Student: A tryptophan sits on a strand in this site on the bacterial protein MepB, with lysines and arginines in the surrounding loops. What happens as an 80-residue minibinder against it is mutated?

The target is: MKEIVSDYQQEIESKEYKACSYKINGIKIIERTAKRTPKKIGQFVTCWKRNKNGITEPHKQTDDFEFFIIKAITKNNRGFFKFPKEVLINKGIVSTEKKDGKRGFRVYPAWDKPTSKQAQKTQAWQLTYFTDESN

The starting binder is: MTIEEELDEYLDGDIRVILGGEPLSPEEAELAREAVSPIFLERAAAGEDRADLEAELFSRMARTLAEYRLYIRAERRARQ

Structure prediction before any mutation:
């Protein structure tokens, strides 16, 4: 099926994470590009929005989007995660009435090799949603 | 490494990159540390998943800094 992109909006906030949103075939996407950090394996990404008072908050279950796309780009590797909202809710990243979500989180693309059991478990479920575009 | 040393490494290293943008003022850095230190020390000692803890620390710092910056902006307007 041919993908039709519409409603592209680049966000000035979180410029270092290349924040934008758009629709693919009418389906609302929130997109970010994750960053490497110096002390830990994996890549970190912000995924907040601001309320009307300018305070950062997590995205909510009731917000108008269906997927986060999180790009991971290094010198030698690139890929992306496509996380459905339901998964983000189940993992505590998107807020519900009962639990606040997160303003950022860490992702582990296939080429990052975390050594702790905790990080390996996180990578395992994340890779279900990952597409590796490296050569 | 102690849990306190782990927090210091995170605040001195990864958090600076994660926040991006302009460097934190000394006051902002102190507020960020105060916002997260008790929670990190308690939960890391309890063995909480470090990725989940990292996301929680970031959420607390980001909210605290946004509130502080709005407060400072409002104070400056009131002085004019």
């Amino acid at each position: 099926m041919k993908e039709i992109v519409s409603d592209y909006q680049q966000e000035i906030e979180s410029k270092e994470y290349k924040a934008c949103s758009y629709k693919i075939n009418g389906i609302k996407i929130i997109e970010r590009t994750a960053k490497r950090t110096p002390k830990k394996i994996g890549q970190f990404v912000t995924c907040w929005k601001r309320n009307k008072n300018g305070i950062t908050e997590p995205h909510k279950q009731t917000d108008d989007f269906e997927f986060f796309i999180i790009k991971a780009i290094t010198k030698n590797n690139r890929g992306f995660f496509k996380f459905p909202k339901e998964v983000l809710i189940n993992k505590g990243i998107v807020s519900t009435e009962k639990k606040d979500g997160k303003r950022g989180f860490r992702v582990y693309p296939a080429w990052d090799k975390p050594t702790s059991k905790q990080a390996q478990k996180t990578q395992a479920w994340q890779l279900t949603y990952f597409t590796d575009e490296s050569n | 490494m102690t849990i306190e040393e782990e927090l210091d490494e995170y605040l001195d290293g990864d958090i600076r990159v994660i926040l991006g943008g302009e460097p934190l003022s000394p006051e902002e850095a102190e507020l960020a540390r105060e916002a997260v230190s008790p929670i990190f020390l308690e939960r890391a000692a309890a063995g909480e998943d470090r990725a989940d803890l990292e996301a929680e620390l970031f959420s607390r710092m980001a909210r605290t800094l946004a509130e502080y910056r709005l407060y400072i902006r409002a104070e400056r307007r009131a002085r004019q």

Tutor: All the structures and outcomes here are computed, so they are plausible but untested by experiment. Each trial mutates the current lead, the best binder so far, and is compared with it.

Student: What does V17→R do in helix 1?

Tutor: The predicted effect is strongly negative, with no reliable pose. Valine lies against the target's T37 and P38, and its backbone hydrogen-bonds to K35. A long, charged arginine probably fits poorly by that lysine-rich loop.

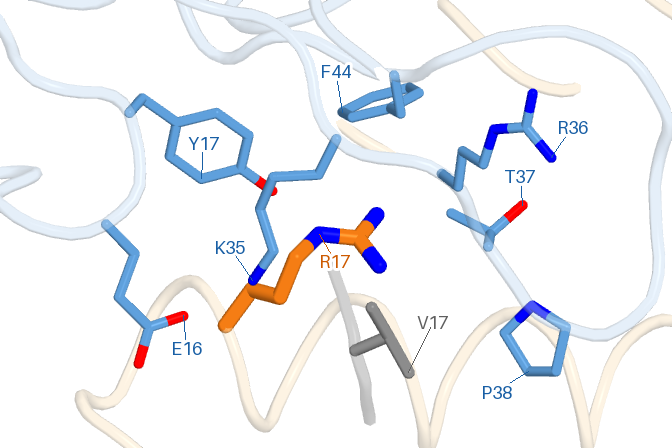
V17→R, overlaid on the earlier pose near target K35, T37 and P38, with the old side chain gray, the new orange and the target's residues blue. These views use one predicted model apiece and draw its polar contacts as dashes; the text follows the consensus of the predictions, so the two can differ.

Student: And R50→L + F58→L + E67→V?

Tutor: Their predicted effect is very negative, and the binder's placement becomes uncertain. In helix 3, F58 rests on the target's F44, T46, W48, R103 and G104. Leucine may underfill that surface, but the other mutations also alter positions that touch the target.

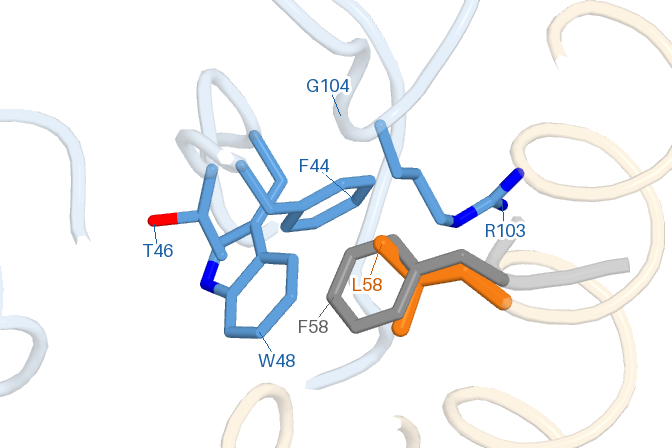
F58→L beside target F44, T46 and W48.

Student: What about S59→D in helix 3?

Tutor: The predicted effect is negative. Aspartate keeps serine's hydrogen bond to the backbone of target R103 and adds a salt bridge to that arginine. However, the binder's E56 loses its bridge to target K102, and V17 and A55 lose some packing, which may outweigh the gain.

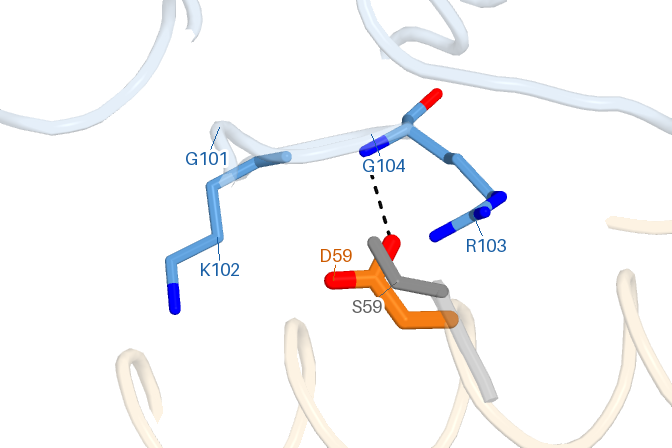
S59→D beside target K102 and R103.

Student: How does E48→F + L70→P fare?

Tutor: It has a negative predicted effect and no dependable pose. The binder's loop residue E48 only grazes target Q118, while L70 covers target G54 and I55. Proline could disrupt helix 3, though its role isn't isolated.

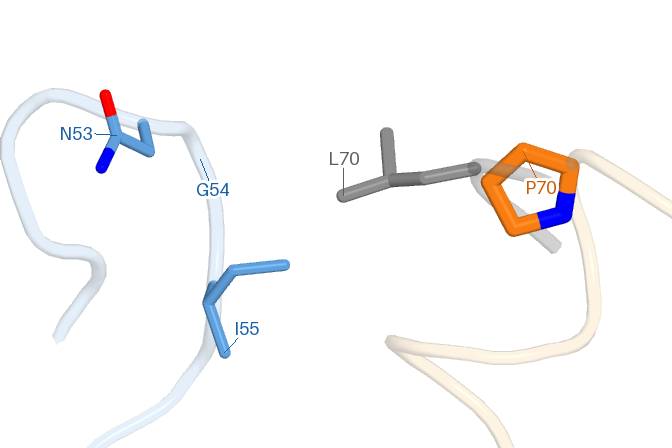
L70→P beside target N53, G54 and I55.

Student: What comes of G13→T + A66→S?

Tutor: The predicted effect is positive, and both mutations enter the current lead. Threonine in helix 1 packs against target P38, which glycine hardly reaches. Serine in helix 3 keeps alanine's contact with target I55 and adds a hydrogen bond to the T56 backbone. Either could be responsible.

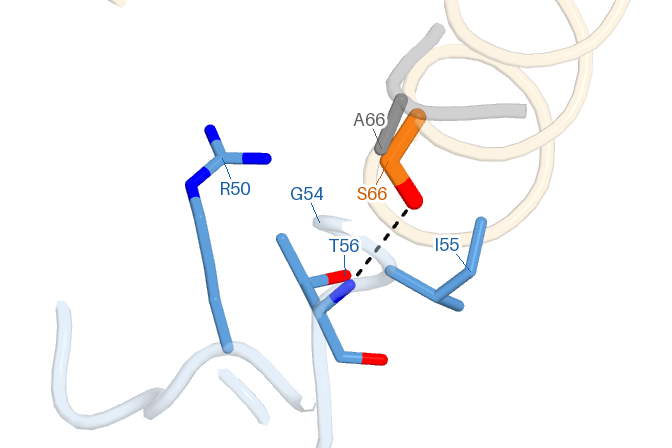
A66→S beside target I55 and T56.

Student: And R50→N, in the loop before helix 3?

Tutor: This has a positive predicted effect and is carried forward. A backbone hydrogen bond to target Q118 gives way to packing against it, and the binder's D14 regains contact with target K39 while losing K40. Shedding a positive charge may suit this basic site.

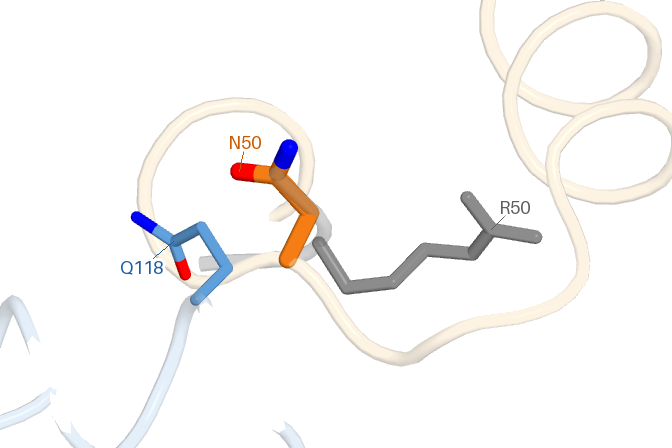
R50→N beside target Q118.

Student: What happens with D14→E + E54→R?

Tutor: The predicted effect is large and negative, leaving no trustworthy pose. The binder's D14 nestles against target T37 and K39, while E54 forms salt bridges with target K40 and R106. Reversing that charge probably brings repulsion, though the longer glutamate at 14 may contribute.

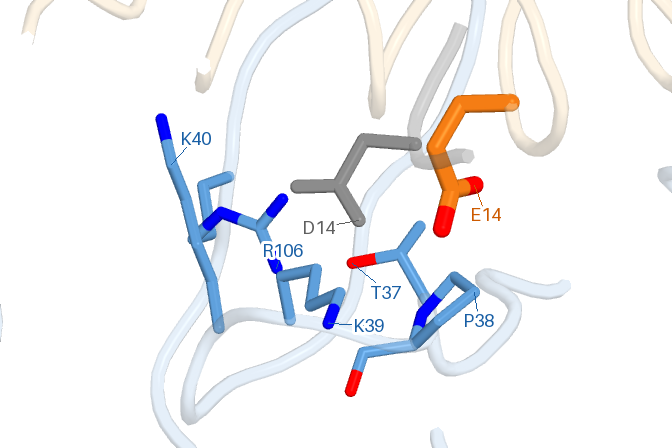
D14→E, overlaid on the earlier pose near target T37, K39 and K40.

Student: And A55→K + F58→A in helix 3?

Tutor: Strongly negative is the predicted effect, with the pose unresolved. The binder's A55 sits against target K102 and F105, so lysine would bring bulk and like charge. Alanine at 58 also removes the aromatic ring, and the two costs can't be separated.

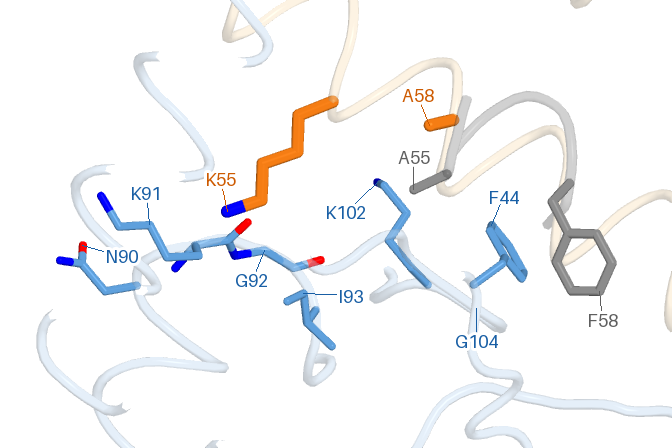
F58→A and A55→K, overlaid on the earlier pose near target F44, K102 and G104.

Student: What does F58→M do alone?

Tutor: Its predicted effect is strongly negative. Methionine still reaches the target's F44 and W48 but loses T46, R103 and G104. Being hydrophobic is apparently not enough here: the broad, flat ring seems to matter.

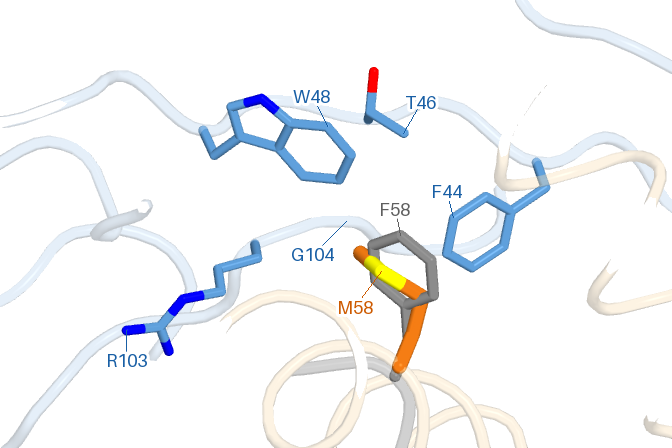
F58→M beside target F44, T46, W48, R103 and G104.

Student: How about R43→Q + E54→P + F58→L?

Tutor: Together they have a very negative predicted effect, and no clear pose emerges. Glutamine removes a helix 2 charge near target K40, which could help. But proline forfeits the salt bridges of binder E54 and may strain helix 3, while leucine replaces the ring.

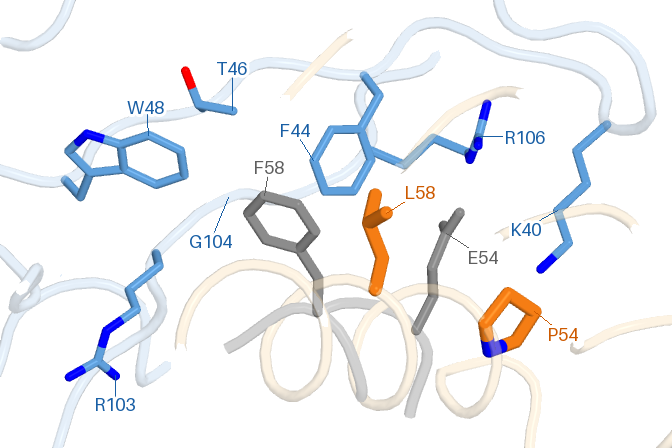
F58→L and E54→P, overlaid on the earlier pose near target K40, F44, W48 and R106.

Student: And E48→S in the loop?

Tutor: The predicted effect is neutral, so the current lead stays. Glutamate leans on target S116, whereas serine only brushes it. That contact seems to count for little.

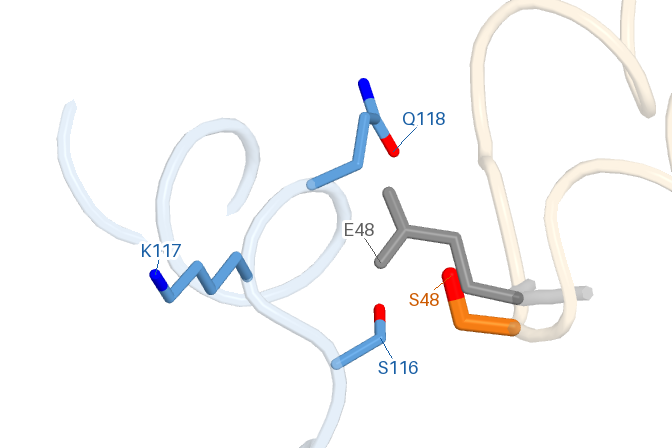
E48→S beside target S116, K117 and Q118.

Student: What follows from V17→S + S59→W?

Tutor: A large negative effect is predicted, without a settled pose. Serine offers less nonpolar surface than valine to target T37 and P38, and tryptophan may crowd target R103. Either could explain it.

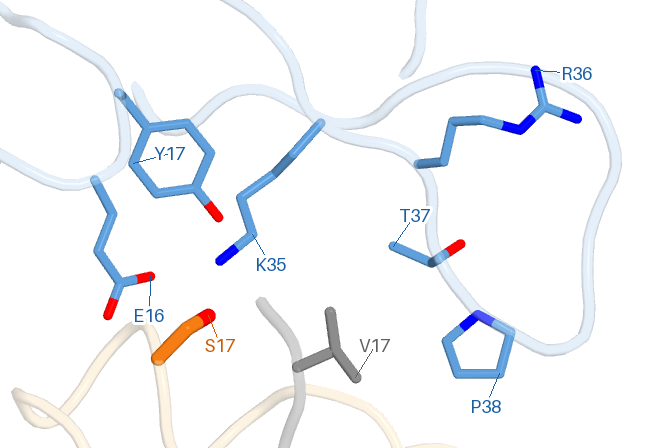
V17→S, overlaid on the earlier pose near target K35, T37 and P38.

Student: And I18→T + D52→F + E54→M?

Tutor: The predicted effect is sharply negative, and the pose is in doubt. The binder's I18 packs against target T37 and F44, D52 hydrogen-bonds to target Q118, and E54 pairs with target K40 and R106. These mutations shrink the first side chain and remove both acids, so none can be singled out.

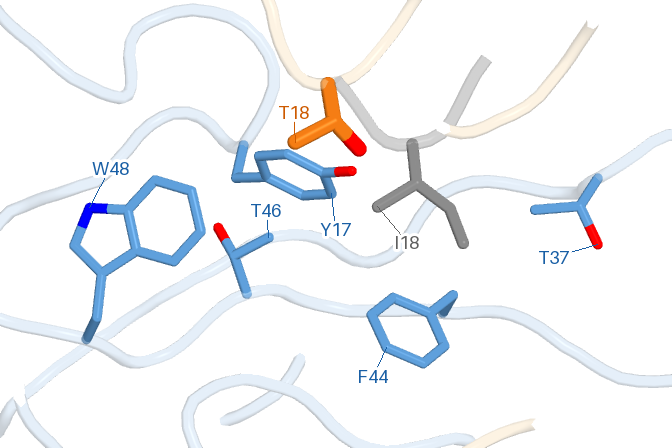
I18→T, overlaid on the earlier pose near target Y17, T37 and F44.

Student: What about N50→T + R63→Q + E67→L?

Tutor: Here the predicted effect is strongly negative. In helix 3, glutamine and leucine keep their predecessors' packing on target R103 and I55. Threonine, however, lets go of target Q118, and the binder's D49 and A51 lose backbone hydrogen bonds to target S116 and Q118. A loosened loop is one possible cause.

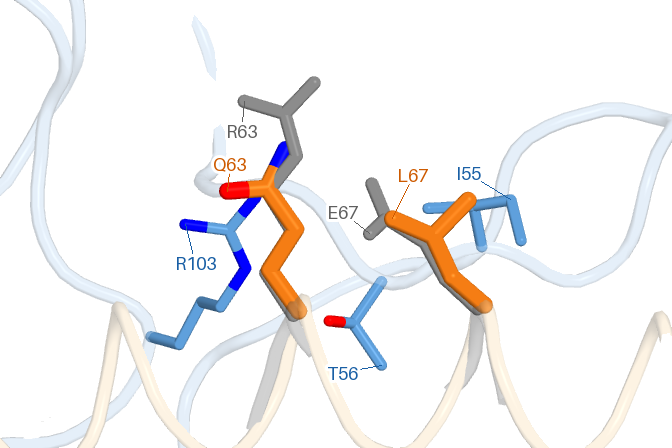
R63→Q and E67→L beside target R103 and I55.

Student: How does T13→Y + D49→Y + S59→Q turn out?

Tutor: It carries a large negative predicted effect. Glutamine adds hydrogen bonds to target G101 and R103, and the loop tyrosine trades target S116 for K40. Meanwhile, binder positions 13 and 14 lose target K39, and I18 loses T37, suggesting that helix 1 sits less well.

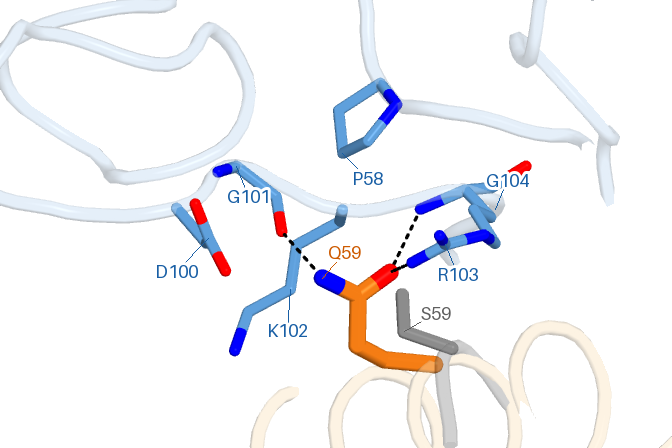
S59→Q beside target G101, K102 and R103.

Student: And D52→E + M61→I + L70→V, all in helix 3?

Tutor: The predicted effect is positive, and all three join the current lead. The mutated residues' contacts don't explain it: glutamate loses the hydrogen bond to target Q118, position 61 has no stable contact either way, and valine swaps target N53 and I55 for G54. Elsewhere, the binder's L19 gains target W48 and A51 gains Y108, perhaps through a small shift in seating.

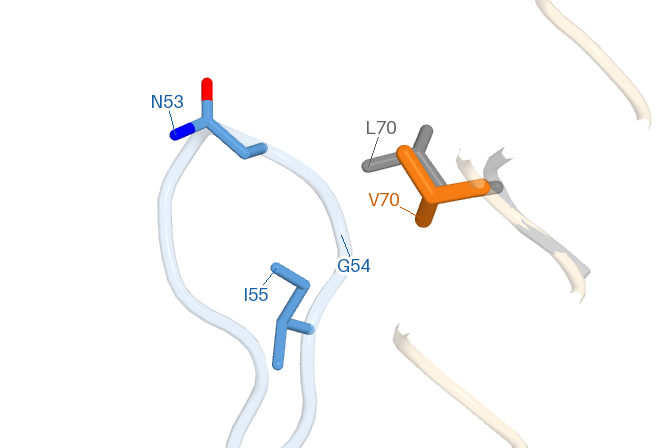
L70→V beside target N53, G54 and I55.

Student: What does A51→D do at the start of helix 3?

Tutor: Essentially no change is predicted, and it isn't kept. Alanine packs on target Y108 and T122, while aspartate hydrogen-bonds to both and to Q118. Losses elsewhere, including the salt bridge from binder D14 to target K40, may cancel the gain.

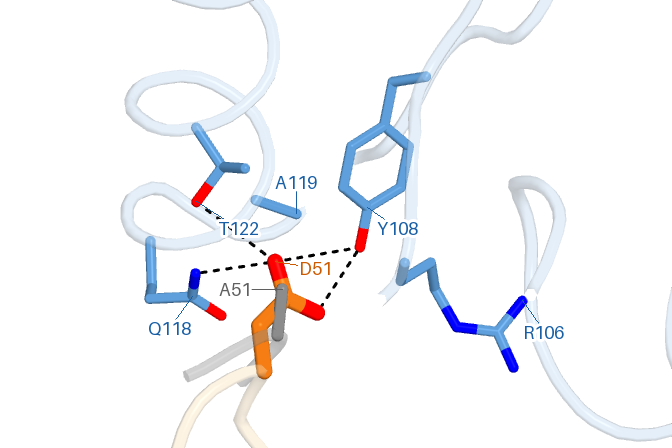
A51→D beside target Y108, Q118 and T122.

Student: And S59→D on this current lead?

Tutor: This time the predicted effect is neutral, so serine stays. Aspartate again forms a salt bridge with target R103, but serine already hydrogen-bonds to that side chain, and the binder's D14 loses its bridge to target K40. In neither background does the extra charge bring a net benefit.

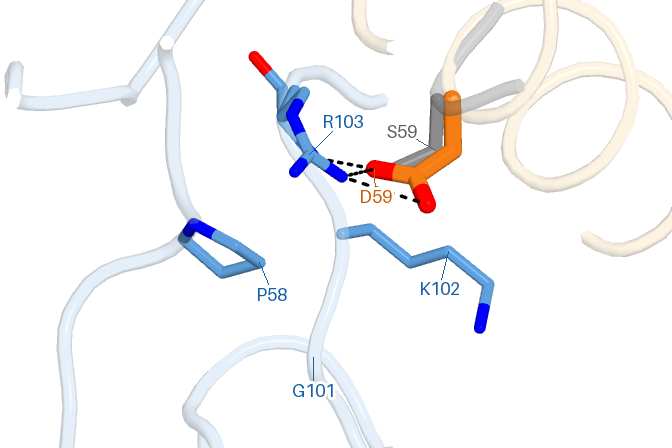
S59→D beside target G101, K102 and R103.

Student: Which design is best overall?

Tutor: The one carrying G13→T + R50→N + D52→E + M61→I + A66→S + L70→V. Its predicted effect relative to the start is strongly positive, and its interface is modelled with confidence.

Its sequence is: MTIEEELDEYLDTDIRVILGGEPLSPEEAELAREAVSPIFLERAAAGEDNAELEAELFSRIARTLSEYRVYIRAERRARQ

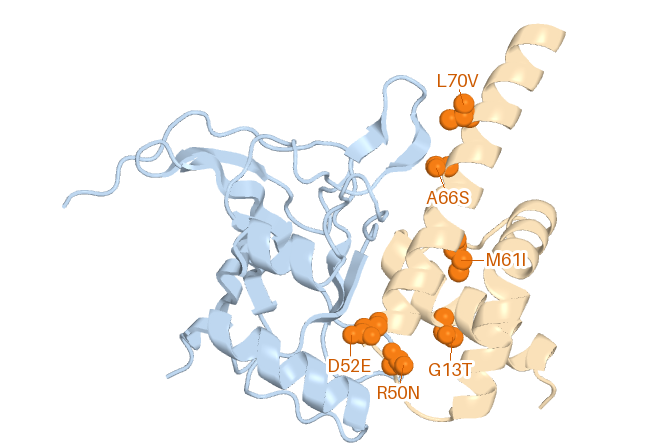
The final complex, with the target pale blue, the binder pale orange and side chains that differ from the start as orange spheres.

Student: So what does MepB want from a binder?

Tutor: The predictions favor phenylalanine at binder position 58, spanning the target's F44, T46 and W48, and a compact nonpolar residue at 17 against target T37 and P38. Asparagine is preferred to arginine at binder position 50, beside target Q118. Single mutations support those choices.

Combined mutations more tentatively favor the binder's I18 against target F44, the acids D14 and E54 facing target K40 and, for E54, R106, and small residues at 55, 59 and 66. Serines at 59 and 66 can hydrogen-bond to the target's backbone.

The predictions discourage losing the ring at 58, adding positive charge near the target's basic loops, and probably placing proline in helix 3. An extra salt bridge or hydrogen bond is no sure gain when contacts elsewhere give way.